Q: The target is an archaeal peptidyl-tRNA hydrolase: MLKQVIIIRSDLKMGKGKLAAEAAHASLAAFLKAKEEDRQKWIEGGMKKIVLKVGSEKELVSVFQKLKKEKLPAELIADRGLTQISPGTKTAIGCGPIEEKKIDKITGKMKLL

The starting design is a 77-residue minibinder: SRRRFSLSSDSDSEALDEFFRAVDEFVEGELSSEEFEQALEELAQRFGREPVLVALDAALQVTGNDEFKRFFEAFAS

The two are predicted to dock like this:
């Protein structure tokens, strides 16, 4: 079973518009990193998506590093609209589509949005 | 808002940033359905239909906004 995981910073208290934009961005960016055969199977299988939350940027980056260490197709999204002085604030992760067993050991106990 | 990620060109990245701004504006009621449909068509012309469907499905799931479902079904047909 293929799935995609999107991870959102709930501490940012994003409004619905921003949330939609960041989730769509994370989903598409991860999709473009995925293997072509996994993309095709995932689309045909109904695009199963699990949306999770973390409570801080530190936690978000930590999860991202674990996904990269496992060589999973993951993207970390930065959004410059939340700050005017520093580089873009990290807001979201997309990971997959990929076989769910490959991602569950990292994300399987995380809280749903 | 602007986003950073790797694509084949800087103009591709800018087009995606404009699209995601359109998603935000549409959900917040600052963009009409007709204007949003035009943004979807422009994204599809540039990147193909599959990326459009992926983005719409993600927006639908996090907002529960049935307009995204309607756009998805129209674009998939």
């Amino acid at each position: 079973m293929l799935k995609q995981v999107i991870i959102i910073r709930s501490d940012l208290k994003m409004g619905k518009g921003k949330l939609a934009a960041e989730a769509a961005h994370a989903s598409l960016a991860a999709f473009l990193k995925a293997k072509e055969e996994d993309r095709q199977k995932w689309i045909e299988g109904g695009m199963k998506k699990i949306v999770l939350k973390v409570g801080s940027e530190k936690e978000l980056v930590s999860v991202f590093q674990k996904l990269k260490k496992e060589k999973l197709p993951a993207e970390l999204i930065a959004d410059r609209g939340l700050t005017q002085i520093s580089p873009g604030t990290k807001t979201a992760i997309g990971c997959g589509p990929i076989e769910e067993k490959k991602i569950d050991k990292i994300t399987g106990k995380m809280k749903l949005l | 808002s602007r986003r950073r990620f790797s694509l084949s060109s800087d103009s591709d990245s800018e087009a995606l940033d404009e699209f995601f701004r359109a998603v935000d504006e549409f959900v917040e009621g600052e963009l009409s359905s007709e204007e949003f449909e035009q943004a979807l068509e422009e994204l599809a012309q540039r990147f193909g239909r599959e990326p459009v469907l992926v983005a719409l499905d993600a927006a639908l799931q996090v907002t529960g906004n049935d307009e995204f479902k309607r756009f998805f079904e129209a674009f998939a047909s």

How does it sit?

A: All structures and binding outcomes here come from computational prediction, not measurement. Binder helix 1 lays F20, V23, D24, V27 and E28 along the target's helical stretch from K16 to L28. On binder helix 3, V54 meets target S27, F31 and W42, D57 forms a salt bridge with target K49, and V62 nestles among target L19, A20, A23 and V51.

Q: What does R2Q+E50I+V62Y do to the binder?

A: Predicted affinity decreases. Binder Y62 keeps only target A23 of valine's partners, I50 trades target I43 for F31, and Q2, in a loop, grazes target E36. The ring may fit poorly, but the replacements are not separated here. The start remains the running best.

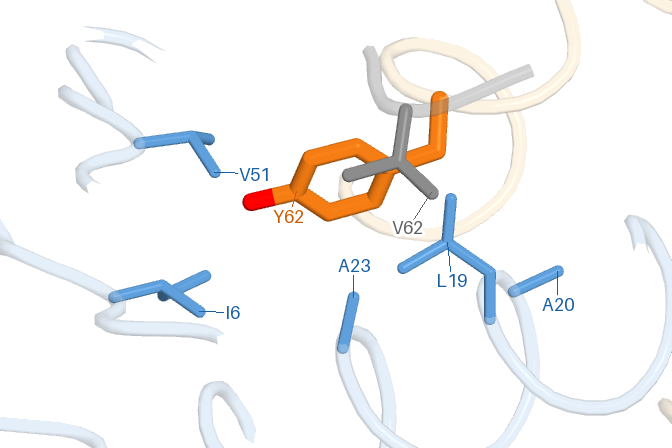
V62Y beside target L19, A20, A23 and V51, with the old side chain gray, the new one orange and target residues blue. The close-ups each come from a single predicted structure, whose polar contacts are dashed; the text follows the consensus of the predictions, so the two can differ.

Q: And A59V, on helix 3?

A: Predicted affinity is essentially unchanged. Alanine brushes target A20, and valine adds only a faint touch on target A24, apparently too little to matter. It is not kept.

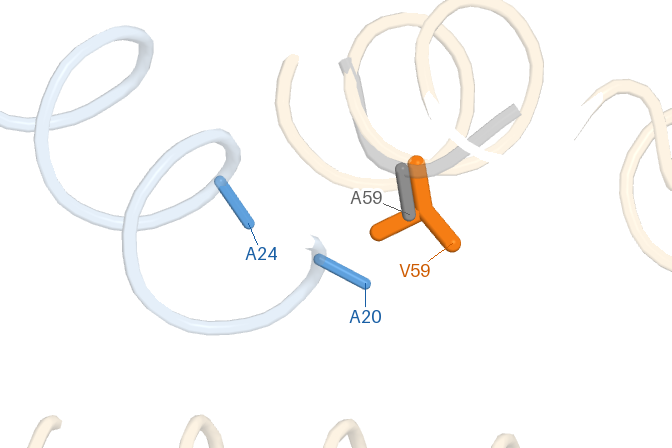
A59V with target A20 and A24.

Q: What about D24H+A58E+T63W?

A: Predicted affinity decreases sharply. The binder shifts, H24 loses aspartate's hydrogen bond to the target K18 backbone, and W63 loses the backbone hydrogen bond to target K16. Binder E58 reaches beyond target K49 to A24 and S27, plausibly forcing a charge into tight quarters, though any of the three could be responsible.

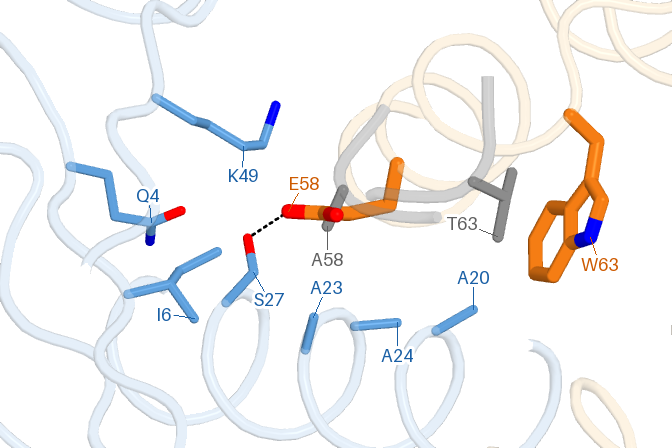
A58E and T63W near target A20, A23, A24, S27 and K49.

Q: How does V27M+A55I+V62R fare?

A: There is a large decrease in predicted affinity. Binder I55 gains target L28, but M27 loosens valine's packing on target K16 and G17, R62 gives up target L19 and V51, and the binder moves. A long, charged arginine seems ill suited to that nonpolar site, although its share is unknown.

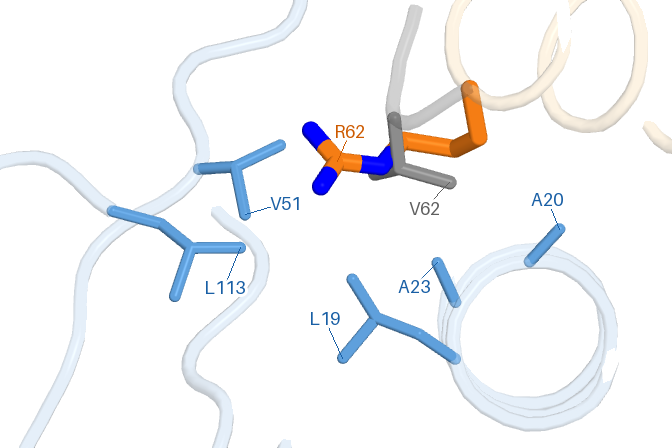
V62R among target L19, A20, A23, V51 and L113.

Q: What happens with D57S?

A: Predicted affinity increases, making this the running best. Serine, on helix 3, still lies against target M47 and exchanges the salt bridge to target K49 for a hydrogen bond. A small neutral group may be easier to bury beside methionine than a carboxylate, which is costly to strip of water.

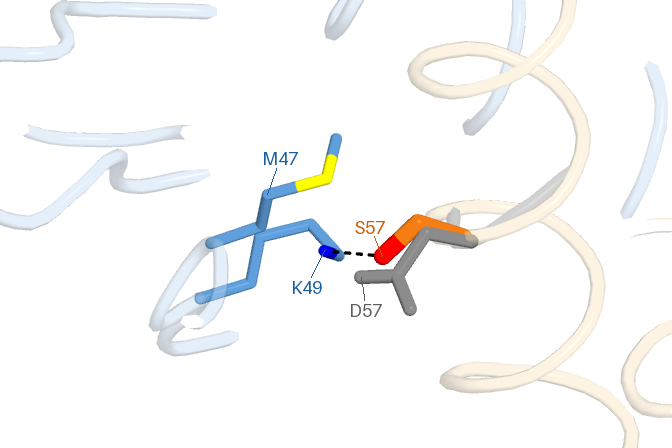
D57S next to target M47 and K49.

Q: With S57 in place, what does V54W do?

A: Predicted affinity decreases steeply. Valine touches target S27, L28, F31, W42 and M47, whereas tryptophan gains I43 but leaves S27 and L28. The ring is probably too large to settle into this mostly hydrophobic patch.

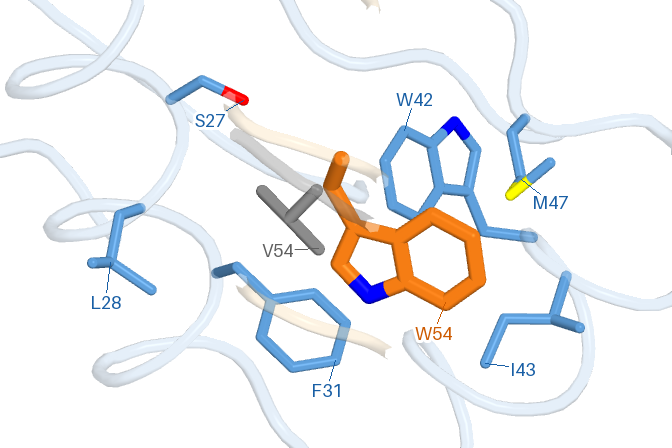
V54W with target S27, L28, F31, W42, I43 and M47.

Q: And F20L, on helix 1?

A: Predicted affinity holds about steady, so it is not adopted. Leucine preserves phenylalanine's packing on target A24 and H25 and adds A21, suggesting that an aromatic ring is unnecessary here.

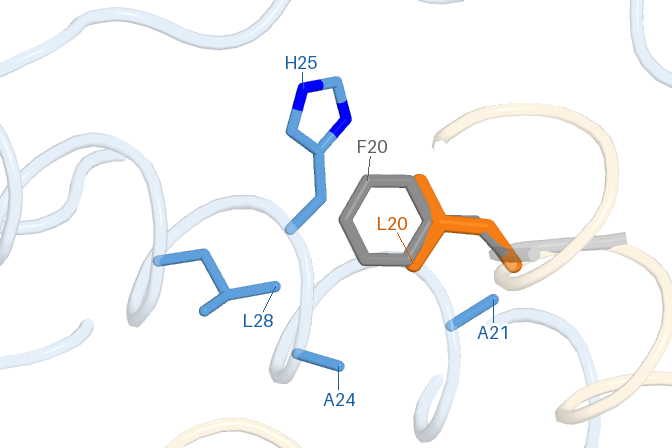
F20L beside target A21, A24, H25 and L28.

Q: What comes of P51L?

A: It makes little difference to predicted affinity. Proline, early in helix 3, rests on target L28, and leucine extends to F31 and L32. The contacts do not explain why this added hydrophobic packing brings no benefit. Proline stays.

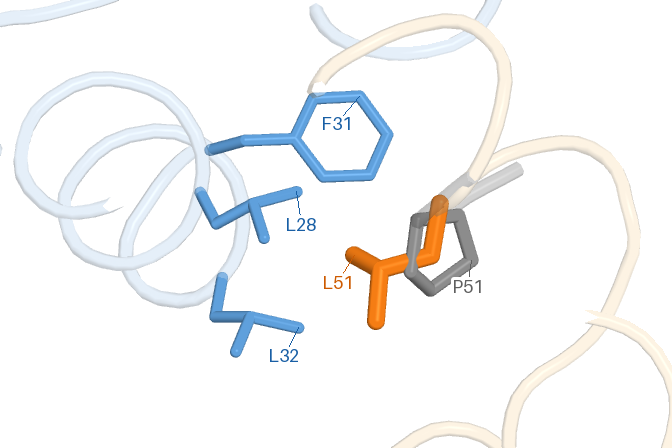
P51L with target L28, F31 and L32.

Q: How about L16R+E50Y+S57H?

A: Against the running best, predicted affinity decreases. Binder R16 now lies on target A29 and L32, Y50 keeps target I43 but loses F31 and a hydrogen bond to Q40, and H57 retains serine's contacts. The binder also shifts, breaking its D17 salt bridge to target R80. No one replacement can be blamed.

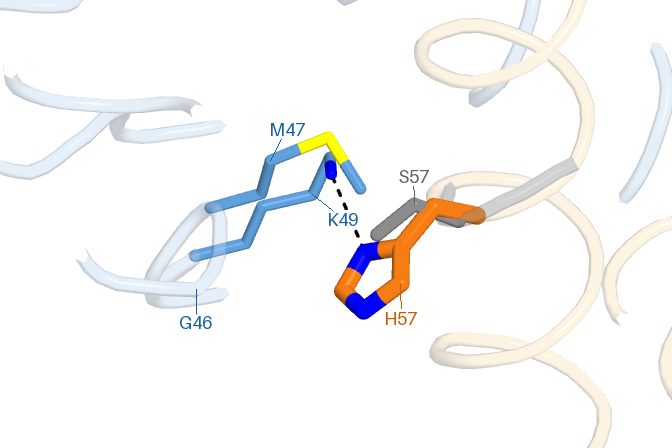
S57H near target G46, M47 and K49.

Q: What does E50S do?

A: Predicted affinity stays roughly level. Glutamate packs against target F31 and I43 and hydrogen-bonds to Q40, but sits near the similarly negative E36. Serine gives up nearly all of this, so lost contact and relieved repulsion may cancel. It is not carried forward.

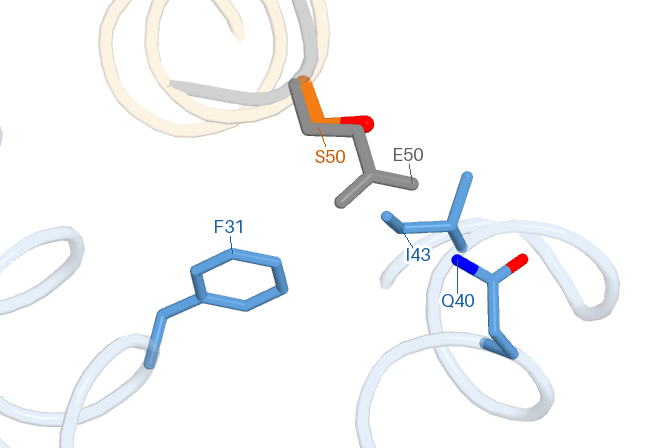
E50S with target F31, Q40 and I43.

Q: And A59L?

A: No clear change in predicted affinity follows. Leucine presses on target A20 and A24, where alanine only grazes A20, but binder V62 loses target A23 and V51. Bulk here may simply redistribute the packing, and alanine remains.

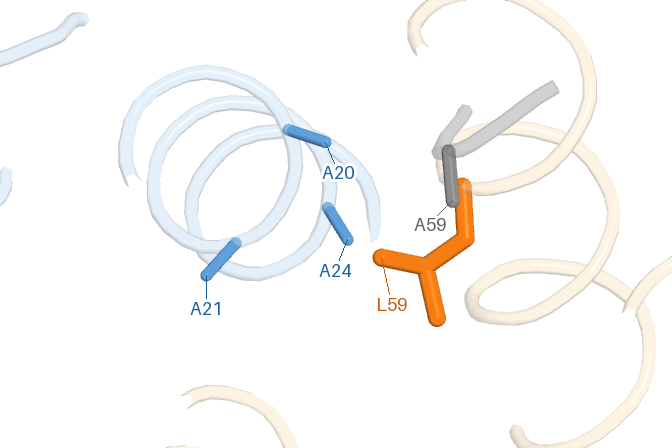
A59L beside target A20, A21 and A24.

Q: What is the outcome of L53F+A58L+V62I?

A: Predicted affinity decreases greatly. Binder F53 loses leucine's light touch on target M47, while L58 adds target I6, A23 and A24 to K49. Binder I62 retains only target A20, and V54 lets go of target S27 and L28. The larger side chains may prop helix 3 away, though none is isolated.

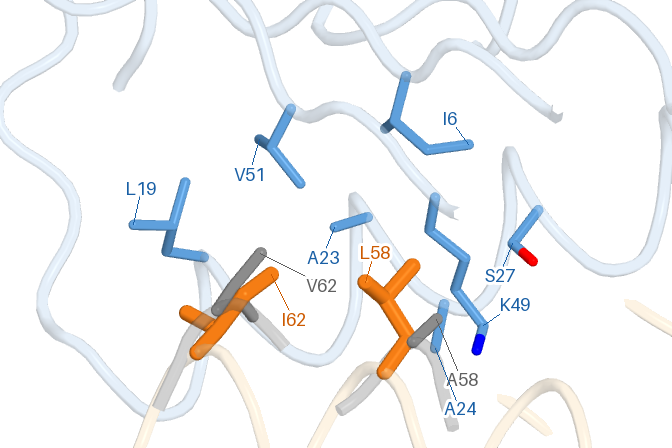
A58L and V62I among target I6, L19, A23, A24, S27, K49 and V51.

Q: What about E50H?

A: Predicted affinity is much the same, and the running best stands. Histidine keeps the packing on target F31 and I43, without the Q40 hydrogen bond or the repulsion from E36. Together with serine, it suggests a tolerant position.

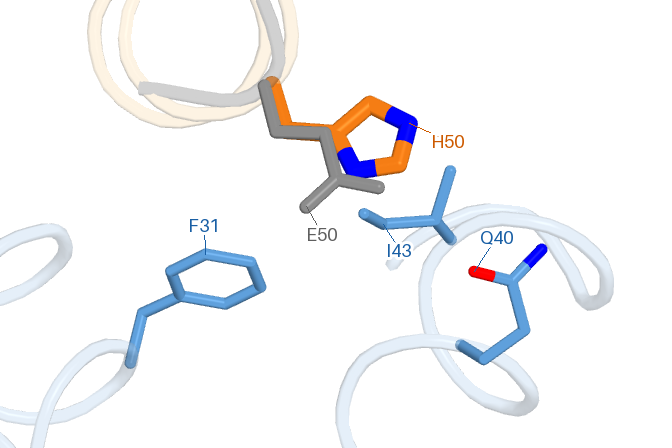
E50H with target F31, Q40 and I43.

Q: What does V62Y do by itself?

A: The result is a decrease in predicted affinity. Tyrosine keeps valine's partners and adds target L113, but binder Q61 loses its hydrogen bond to the target K49 backbone, and the D17 salt bridge to target R80 goes too. The ring seems to fit only by disturbing contacts elsewhere.

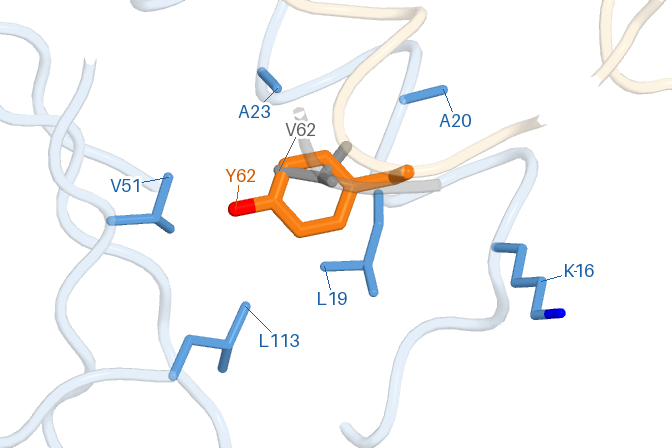
V62Y among target K16, L19, A20, A23, V51 and L113.

Q: And F20L+D24Y+V54I?

A: With these, predicted affinity increases, and the design becomes the running best. On helix 1, Y24 extends aspartate's contact with target G17 to K18 and T83, offering a broad ring to pack against. Binder L20 and I54 keep their predecessors' partners, and binder F5, in a loop, settles onto target L28, F31 and L32. F20L alone is neutral, so the gain probably involves Y24, I54 or the combination.

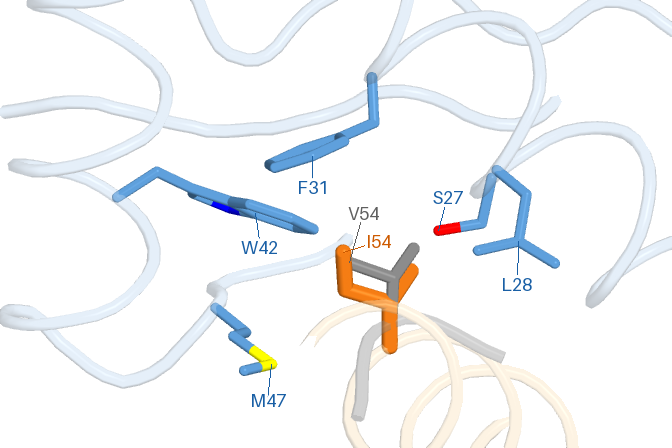
V54I with target S27, L28, F31, W42 and M47.

Q: From there, what does S13M+D17M+I54V do?

A: Predicted affinity barely moves, so none is kept. On helix 1, both methionines lie against target R80, replacing serine's slight touch and aspartate's salt bridge. Binder V54 meets the same residues as isoleucine. This hints that Y24 matters more than I54, although the methionines could mask a loss.

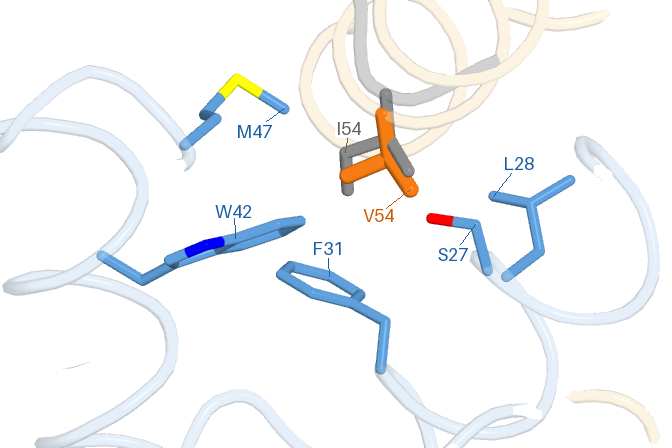
I54V with target S27, L28, F31, W42 and M47.

Q: Which design is best overall?

A: The one carrying F20L+D24Y+V54I+D57S, with higher predicted affinity than the start and a confidently modelled interface: SRRRFSLSSDSDSEALDEFLRAVYEFVEGELSSEEFEQALEELAQRFGREPVLIALSAALQVTGNDEFKRFFEAFAS

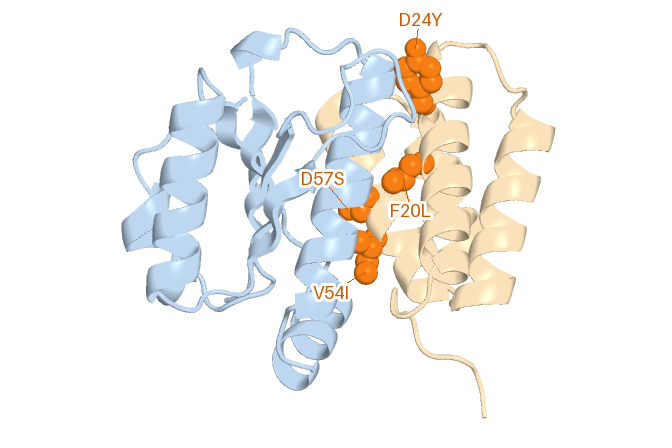
The whole final complex, with the target pale blue, the binder pale orange and side chains that differ from the start as orange spheres.

Q: What does this target want from a binder?

A: The predictions favor close packing by modest side chains along helix 3. Binder position 54 suits valine or isoleucine against target F31, W42 and M47, and position 62 suits valine against target L19, A23 and V51. At 57, small, polar serine is preferred to aspartate beside target K49. The best design also retains A58, along with hydrogen bonds from Q61 to the target K49 backbone and from the T63 backbone to target K16.

On helix 1, leucine or phenylalanine serves at 20, and tyrosine at 24 is favored in combination, lying across target G17, K18 and T83. Binder V27 and E28 stay against target G17. Positions 50, 51 and 59 tolerate the single replacements tried, without benefit.

The predictions argue against tryptophan at 54 and tyrosine at 62. Larger residues at 58, and arginine or isoleucine at 62, also warrant caution, though they appear only alongside other replacements. Touching more of the target does not by itself increase predicted affinity.